User: I have a nanobody (a VHH) posed against Csx16, a CRISPR-associated protein from Piscirickettsiaceae. Which surface of the target does it cover?
Target sequence: MSTLLVTRHVGTIDWLERQGFRVEKVLQHLDIDSVLTGDKVVGNLPIQLAAEVCEKGGRYFHLEVAVPFEYRGKELSAELLDEFNAQISEFKITRVVDGA
Starting nanobody: QVQLVETGGGLVQTGGSLRLSCKASGRTGRVVADGWFRQAPGKERDFVAKIFAARGYTTYADSVKGRFTISRDNASNMVYLLMNNLKPEDTAVYYCAARILRIVSDDESTVDDYWGQGTQVTVSS

Predicted starting complex, target first:
């Protein structure tokens, strides 16, 4: 069982480790085929990809942060994530299949 | 090649103090955290103290809070553990550890653990 972080910002690693996560891999893009049952996936994934993580028996953790306009495109340190009140929540996401 | 070498262990009486040092060499990645762990005879390796690279936040095992202090000197690549008011139950091999981000490819990195060989601390009654 591994903790996979999907991010472009290395400061997210530092912040997550302080929250008690033990990050093992950092990926810019998630390869869904590499997700194993019991894996933790942390990031800001499109909802359909997050649902695929859950379908494979993985756990999805969503990183929520409100980045001010003046910081768009800038590197986010762990300090900035604290300042912007970053939050992490576990979601269980399931695609609803209609009986059409 | 990352190498961690501990020094400063030894024999000390109850109530005494020691300072352990950890010299890091061959670091080629971004440090996430440095720490100290210990292993008493017949026991699992236990967490003692950790210092994060970002902002230097520290955490301690409950059993050592108020007695032990972890610190880091980035200029010398040294990590220290100051141990005060030592007790016989602190007797163990103490290991320095580092969590380091290693680039694997354009799209992937790993956070790997590196360990020293350990230094013996013995606290006599």
């Amino acid at each position: 069982m591994s903790t996979l972080l999907v991010t472009r910002h290395v400061g997210t690693i530092d912040w997550l480790e302080r929250q008690g996560f033990r990050v093992e891999k950092v990926l810019q893009h998630l390869d869904i085929d590499s997700v194993l049952t019991g894996d933790k996936v942390v990031g800001n994934l499109p909802i359909q990809l997050a649902a695929e993580v859950c379908e494979k028996g993985g756990r999805y953790f969503h990183l929520e942060v409100a980045v001010p306009f003046e910081y768009r495109g800038k590197e986010l340190s762990a300090e900035l994530l604290d300042e912007f009140n970053a939050q992490i929540s576990e979601f269980k996401i399931t695609r609803v299949v209609d009986g059409a | 090649q990352v190498q961690l070498v501990e020094t400063g262990g030894g024999l000390v009486q109850t109530g005494g103090s020691l300072r352990l040092s950890c010299k890091a060499s061959g670091r080629t990645g971004r440090v996430v955290a440095d720490g100290w762990f210990r292993q008493a005879p017949g026991k699992e390796r236990d967490f003692v103290a950790k210092i994060f690279a970002a902002r230097g936040y520290t955490t301690y095992a409950d059993s050592v809070k108020g007695r032990f202090t972890i610190s880091r000197d980035n200029a010398s690549n040294m990590v220290y553990l100051l141990m005060n008011n030592l007790k016989p139950e602190d007797t163990a091999v103490y290991y320095c550890a580092a969590r380091i981000l290693r680039i694997v490819s354009d799209d992937e990195s790993t956070v790997d653990d590196y360990w020293g060989q350990g230094t013996q601390v013995t606290v006599s009654s």

Model: It covers two helical stretches of the target, roughly residues 10 to 18 and 78 to 83, plus the strand at 25 to 27 and the loops beside it. The surface is mixed: Val10, Ile13 and Val26 are greasy, Asp14, Glu17, Glu79 and Asp82 are acidic, and Arg18, Arg22 and Lys25 are basic. On the binder, CDR1 and CDR2 sit over the helices, while CDR3 reaches the first helix and runs along the strand. Numbering is sequential along each chain. Everything here, structures and outcomes alike, is computed by a model; none of it has been measured.

User: Take that design as the parent. How would you rate Ser109 to Gly together with Thr110 to Val, both in CDR3, as a modification to its binding?

Model: Neutral, most likely, so the parent stays as it is. Ser109 pairs backbone to backbone with the target's Val26, and Gly109 keeps that pairing. Thr110 has only slight contact with the target's Glu24 and Lys25, and Val110 keeps just a trace of it, at Glu24. Elsewhere, the binder's Val111 gains contact with Glu24 and its Arg30 loses contact with Val10. The flat prediction probably reflects how little these two side chains contribute here.

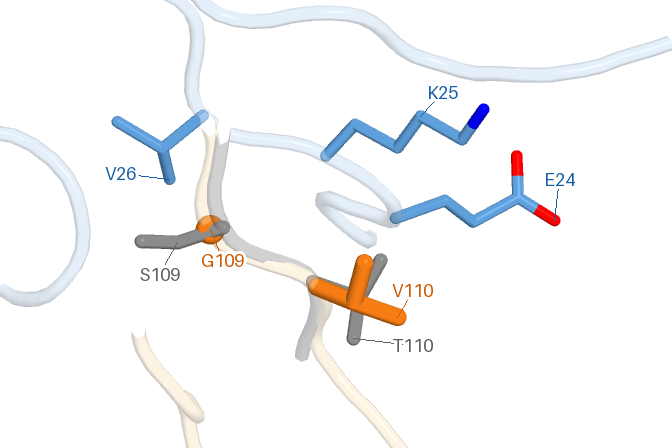
Ser109 to Gly and Thr110 to Val near target residues Glu24, Lys25 and Val26, with the old side chains gray, the new ones orange and the target blue. These views use one predicted model apiece and draw its polar contacts as dashes; only those that persist from model to model count as bonds in the text.

User: Next door, is Val111 to Arg something I'd regret ordering, binding-wise?

Model: Probably; binding is predicted to get much worse, and the parent is kept. Val111 rests against the target's Val23 and pairs through its backbone with Glu24. With Arg111 the model can't settle on a reliable placement, so there are no new contacts to read. A likely reason is that a long, charged side chain is a poor replacement for a small greasy one against Val23.

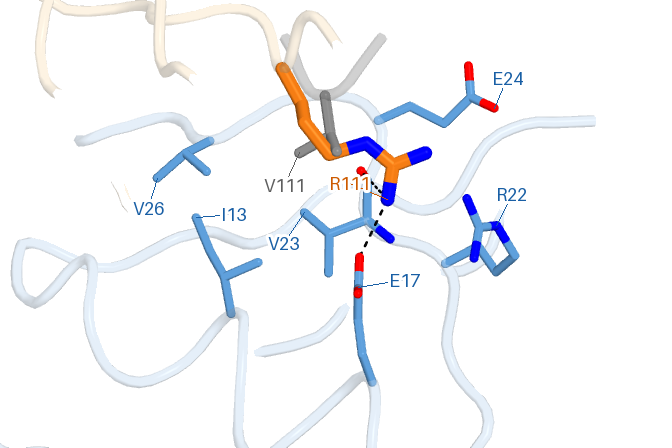
Val111 to Arg, shown with target residues including Ile13, Arg22, Val23 and Glu24.

User: Moving to CDR2, which direction does binding move with Ala54 to Phe?

Model: Upward, by the model's estimate, and this variant becomes the new parent. Ala54 touches only the target's Asp14. Phe54 keeps that contact and adds Trp15, Arg18, Ala78, Glu79 and Asp82, so it spans both helices. There are small costs: Arg30 loses contact with Val10, and Val32 and Leu101 lose theirs with Ile13, though Val111 picks Ile13 up. The larger aromatic surface probably outweighs those losses.

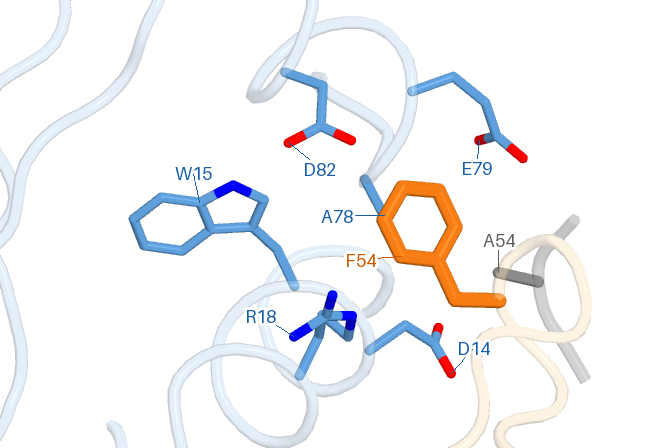
Ala54 to Phe beside target residues Asp14, Trp15, Arg18, Ala78, Glu79 and Asp82.

User: With Phe54 in the parent, estimate whether Arg30 to Tyr in CDR1 improves, impairs or maintains binding.

Model: It likely impairs binding, so the parent is unchanged. Arg30 forms a salt bridge with the target's Asp14. Tyr30 makes a hydrogen bond to Asp14 and leans against both Asp14 and Val10, so it isn't short of contacts. What it lacks is the positive charge, and losing that charge pair is the likeliest reason for the predicted drop.

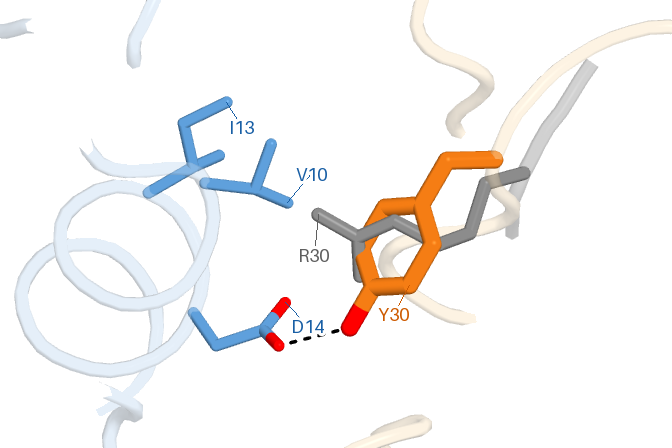
Arg30 to Tyr near target residues Val10, Ile13 and Asp14.

User: Back in CDR3, how would you rate Thr110 to Tyr plus Val111 to His as a modification?

Model: Harmful, most likely, and by a wide margin; the parent stands. Thr110 has little contact to lose, but Val111 now touches the target's Ile13 and Val23 as well as pairing with Glu24 through its backbone. The model finds no trustworthy arrangement for the double variant. His111 is more polar than valine, which may suit that greasy contact badly, but the pair can't show how much Tyr110 adds to the problem.

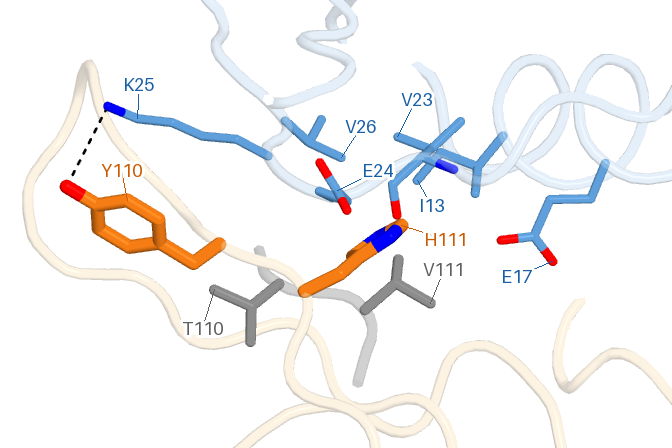
Thr110 to Tyr and Val111 to His, with target residues including Ile13, Val23, Glu24 and Lys25.

User: And is Ser109 to Tyr with Val111 to Arg something I'd regret ordering?

Model: Probably; binding is again predicted to fall sharply, and the parent is retained. Ser109 contributes its backbone pairing with the target's Val26, and Val111 its contacts with Ile13, Val23 and Glu24. Neither replacement gets a dependable position from the model. Arg111 alone was predicted to be very damaging in the starting design, so it may well be enough to account for this result. Whether Tyr109 does harm of its own stays open.

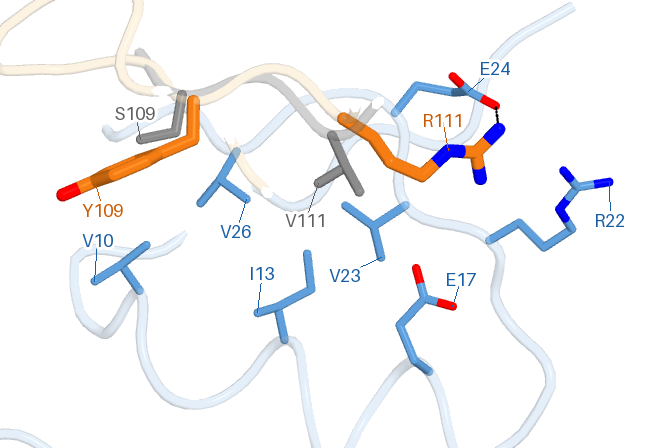
Ser109 to Tyr and Val111 to Arg, with target residues including Ile13, Val23, Glu24 and Val26.

User: Which direction does binding move with Thr110 to Arg alone?

Model: Nowhere; it is predicted to stay flat, and the parent doesn't change. Arg110 swaps Thr110's faint contact with Glu24 and Lys25 for a firmer one against Lys25. Both side chains are positive, so that contact is unlikely to be worth much. Meanwhile, the binder's Glu108 loses its salt bridge with Lys25, while Leu101 gains contact with Ile13. These shifts may roughly cancel.

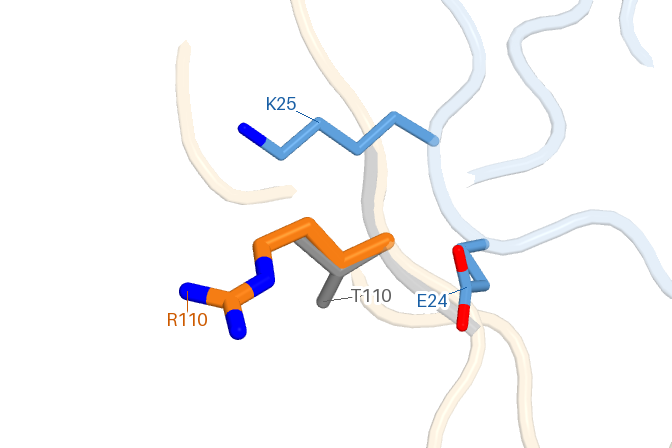
Thr110 to Arg near target residues Glu24 and Lys25.

User: Estimate whether Leu101 to Tyr combined with Asp107 to Thr, both in CDR3, improves, impairs or maintains binding.

Model: It likely improves binding, and the double variant becomes the parent. Leu101 only grazes the target's Val10, Ile13 and Val26, whereas Tyr101 sits firmly against Val10 and Ile13. Thr107 keeps the backbone pairing that Asp107 made with Gln28. Val32 regains Ile13, while Phe54 gives up Asp14 and Val111 gives up Ile13. The broader aromatic ring at 101 is a plausible source of the gain, but the two mutations came together, so the credit can't be divided with certainty.

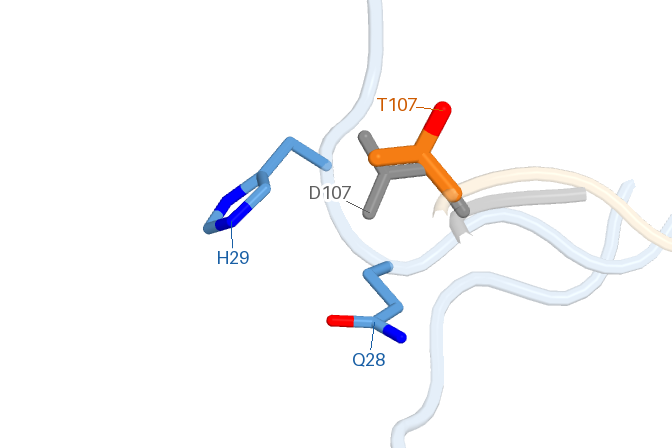
Asp107 to Thr beside target residues Gln28 and His29.

User: From that parent, how would you rate Arg30 to Phe with Val32 to Met in CDR1?

Model: Harmful, most likely, and severely so; the parent stays. Arg30 holds its salt bridge with the target's Asp14, and Val32 touches Ile13 and Glu17. With both replaced, the model offers no pose worth trusting. Phe30 can't carry the charge that pairs with Asp14, which fits the predicted loss with Tyr30. The share due to Met32 can't be separated.

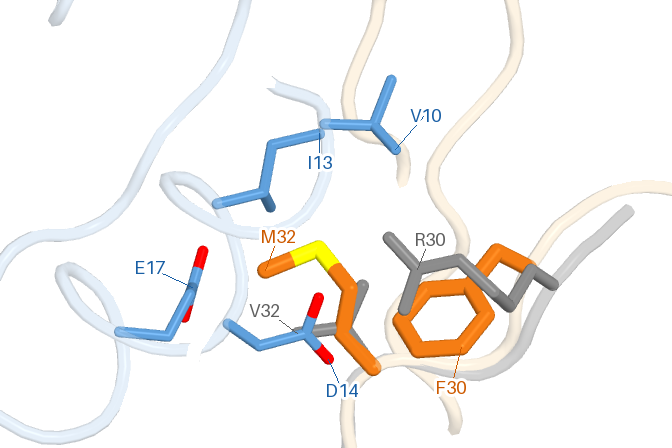
Arg30 to Phe and Val32 to Met, laid onto the earlier design's pose, near target residues Val10, Ile13, Asp14 and Glu17.

User: Ser109 to Gly came up earlier alongside a mutation at 110. Is it something I'd regret ordering on its own in this parent?

Model: Not on this evidence; binding is predicted to improve, and Gly109 joins the parent. The backbone pairing with the target's Val26 is the same before and after. The changes are elsewhere: Tyr101 now also touches Val26, and Arg30 gains a hydrogen bond to the backbone of Val10, while Glu108 loses its salt bridge with Lys25. The smaller residue may leave more room for its neighbors, but the contacts don't settle why it helps here when the earlier pair came out flat.

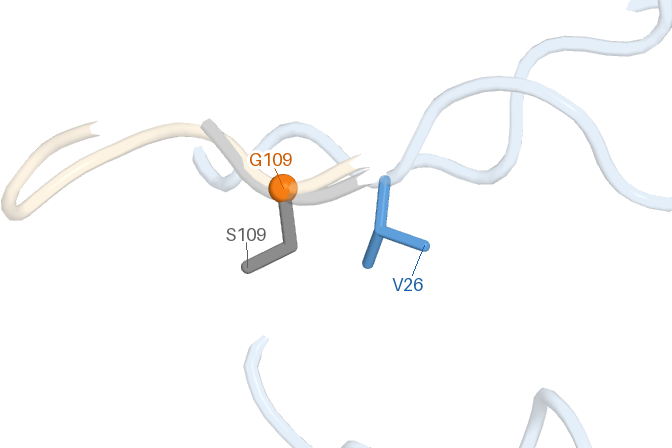
Ser109 to Gly beside target residue Val26.

User: Which direction does binding move with Tyr101 to Arg?

Model: Downward, and steeply, in the model's view, so Tyr101 stays in the parent. Tyr101 lies against the target's Val10, Ile13 and Val26. Arg101 still reaches Val10 and Ile13 but loses Val26, and Arg30's hydrogen bond to the Val10 backbone disappears too. Thr107 gains contact with Gln28, which evidently doesn't compensate. The likely reason is that a charged side chain is a poor match for three greasy neighbors.

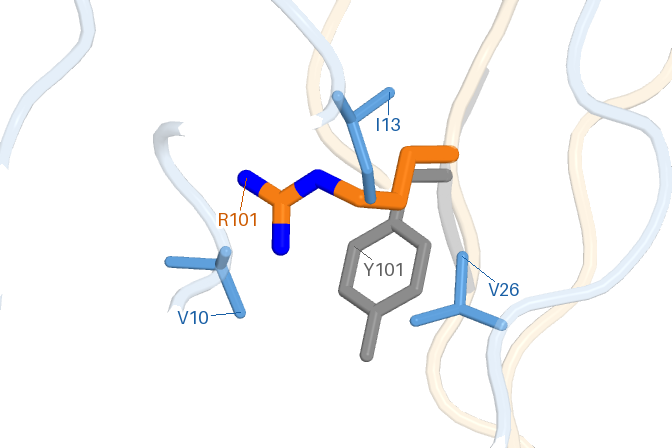
Tyr101 to Arg against target residues Val10, Ile13 and Val26.

User: Estimate whether taking Phe54 back to Ala improves, impairs or maintains binding in this parent.

Model: It likely impairs binding, and the parent keeps Phe54. Phe54 touches the target's Asp14, Trp15, Arg18, Ala78, Glu79 and Asp82; Ala54 keeps only Asp14. This is the earlier swap in reverse, in a changed background, and the prediction reverses with it. That supports the inference that the large side chain matters here.

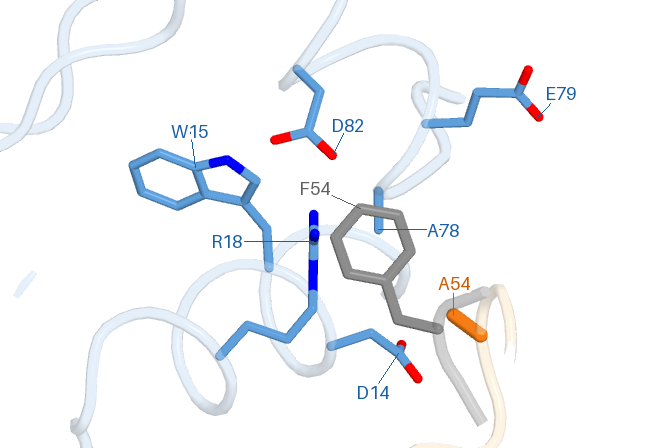
Phe54 to Ala beside target residues Asp14, Trp15, Arg18, Ala78, Glu79 and Asp82.

User: How would you rate Phe52 to Arg in CDR2 with Asp106 to Tyr in CDR3?

Model: Harmful, most likely, with a large predicted loss, and the parent is kept. Phe52 lies against the target's Glu17 and Arg18, and Asp106 makes a hydrogen bond to Gln28 through its own backbone. The model gives no reliable pose for the pair. Arg52 would bring positive charge near Arg18 and give up the aromatic ring, which may hurt, but the prediction can't say which of the two mutations does the damage.

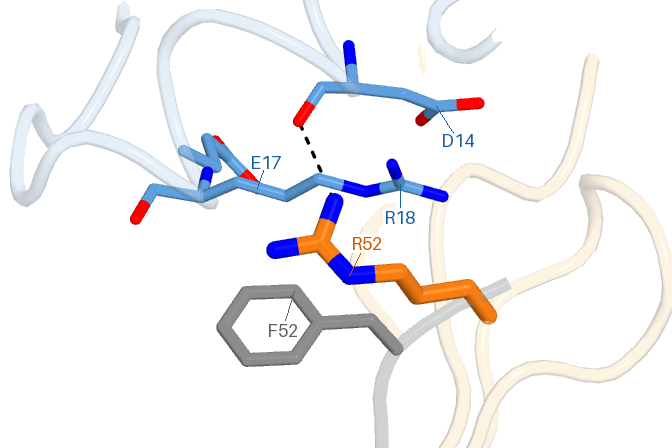
Phe52 to Arg near target residues Asp14, Glu17 and Arg18.

User: Would I regret ordering Phe54 to Leu with Tyr57 to Ile, both in CDR2?

Model: Probably; binding is predicted to get worse, and the parent holds. Leu54 keeps contact with the target's Asp14, Arg18, Ala78 and Glu79 but loses Trp15 and Asp82. Ile57 still touches Arg18, as Tyr57 does. The visible losses are at 54, where leucine is smaller than phenylalanine, although Ile57 may also contribute.

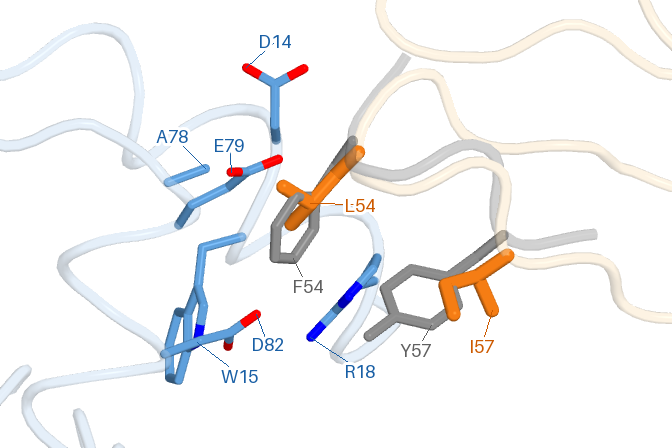
Phe54 to Leu and Tyr57 to Ile, with target residues including Trp15, Arg18, Ala78 and Asp82.

User: Which direction does binding move with Phe54 to Ile by itself?

Model: Downward, according to the model, so the parent still carries Phe54. Ile54 keeps the target's Asp14, Ala78 and Glu79 but loses Trp15, Arg18 and Asp82. The neighboring Arg55 also loses its salt bridge with Asp82. Isoleucine is greasy enough, but it is smaller and has no aromatic ring, which probably explains the narrower reach.

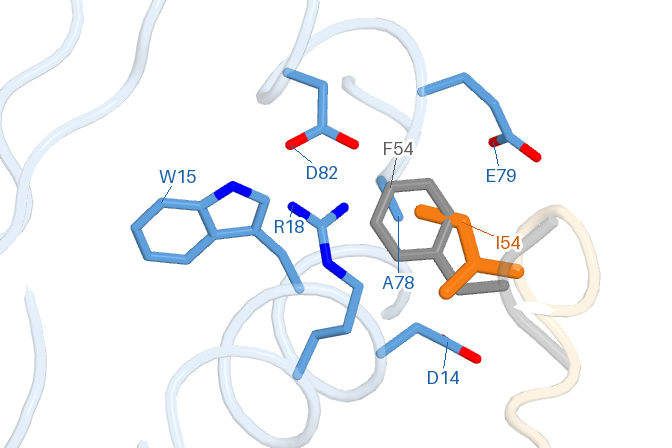
Phe54 to Ile beside target residues Asp14, Trp15, Arg18, Ala78, Glu79 and Asp82.

User: Arg30 to Tyr was considered in an earlier parent. Estimate its effect in this one.

Model: It likely impairs binding, this time by a large margin, and the parent remains. Arg30 now does two jobs: a salt bridge with the target's Asp14 and a hydrogen bond to the backbone of Val10. Tyr30 keeps contact and a hydrogen bond with Asp14 but loses both of those interactions. Having more to lose may be why the predicted penalty is heavier than before.

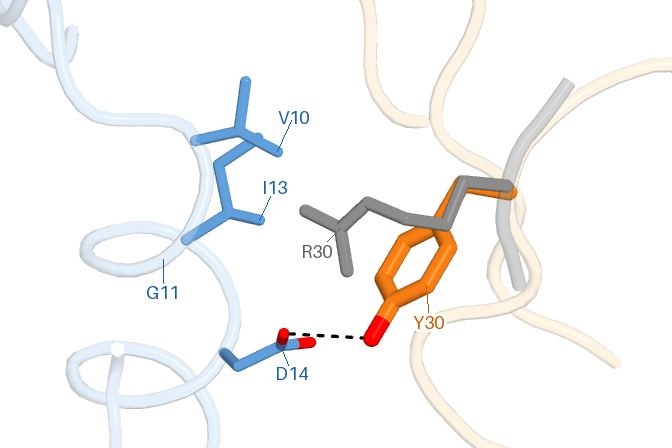
Arg30 to Tyr near target residues Val10, Gly11, Ile13 and Asp14.

User: So which design comes out best overall?

Model: The current parent, which carries Ala54 to Phe, Leu101 to Tyr, Asp107 to Thr and Ser109 to Gly. It is predicted to bind far better than the starting design, though whether it really binds is unknown.
Best design: QVQLVETGGGLVQTGGSLRLSCKASGRTGRVVADGWFRQAPGKERDFVAKIFAFRGYTTYADSVKGRFTISRDNASNMVYLLMNNLKPEDTAVYYCAARIYRIVSDTEGTVDDYWGQGTQVTVSS

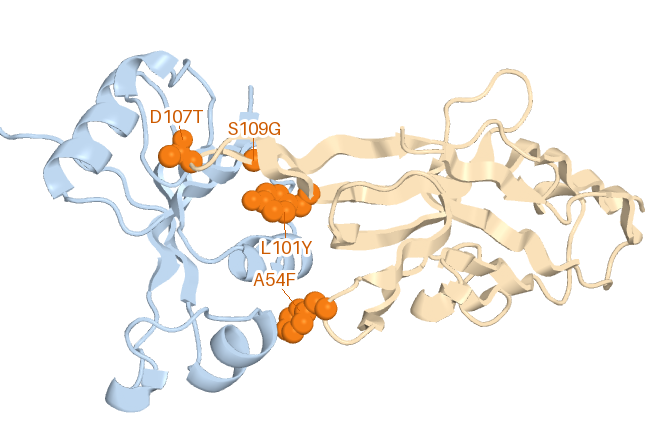
The whole final complex, with the target pale blue, the nanobody pale orange and the side chains that differ from the start as orange spheres.

User: What does this target want from a binder, then?

Model: The predictions favor a large aromatic at 54, bridging the two helices. Phe54 came out ahead of alanine twice and of isoleucine once, and leucine also fell short, though in a pair. At 101 they favor tyrosine against Val10, Ile13 and Val26: arginine there was strongly disfavored, while the gain over leucine arrived together with Thr107.

Position 30 calls for arginine, whose positive charge meets Asp14. Tyrosine lost out in two parents, and phenylalanine failed alongside Met32. Position 111 appears to need a small greasy residue such as valine. Arginine alone was strongly disfavored, and histidine did badly in a pair.

Along the strand, backbone pairing seems to carry much of the contact. Glycine at 109 is favored in the later parent, but was neutral alongside Val110 in the first. Position 110 looks tolerant, since arginine alone changed little. Phe52 is probably worth keeping, though it was only tested together with a change at 106. The charge pairs from Arg55 to Asp82, Arg99 to Glu17 and Asp113 to Arg22 look sensible but were never tested directly.

What to avoid, on these predictions, is charge placed against the greasy patch, small side chains at 54, and the loss of positive charge opposite Asp14.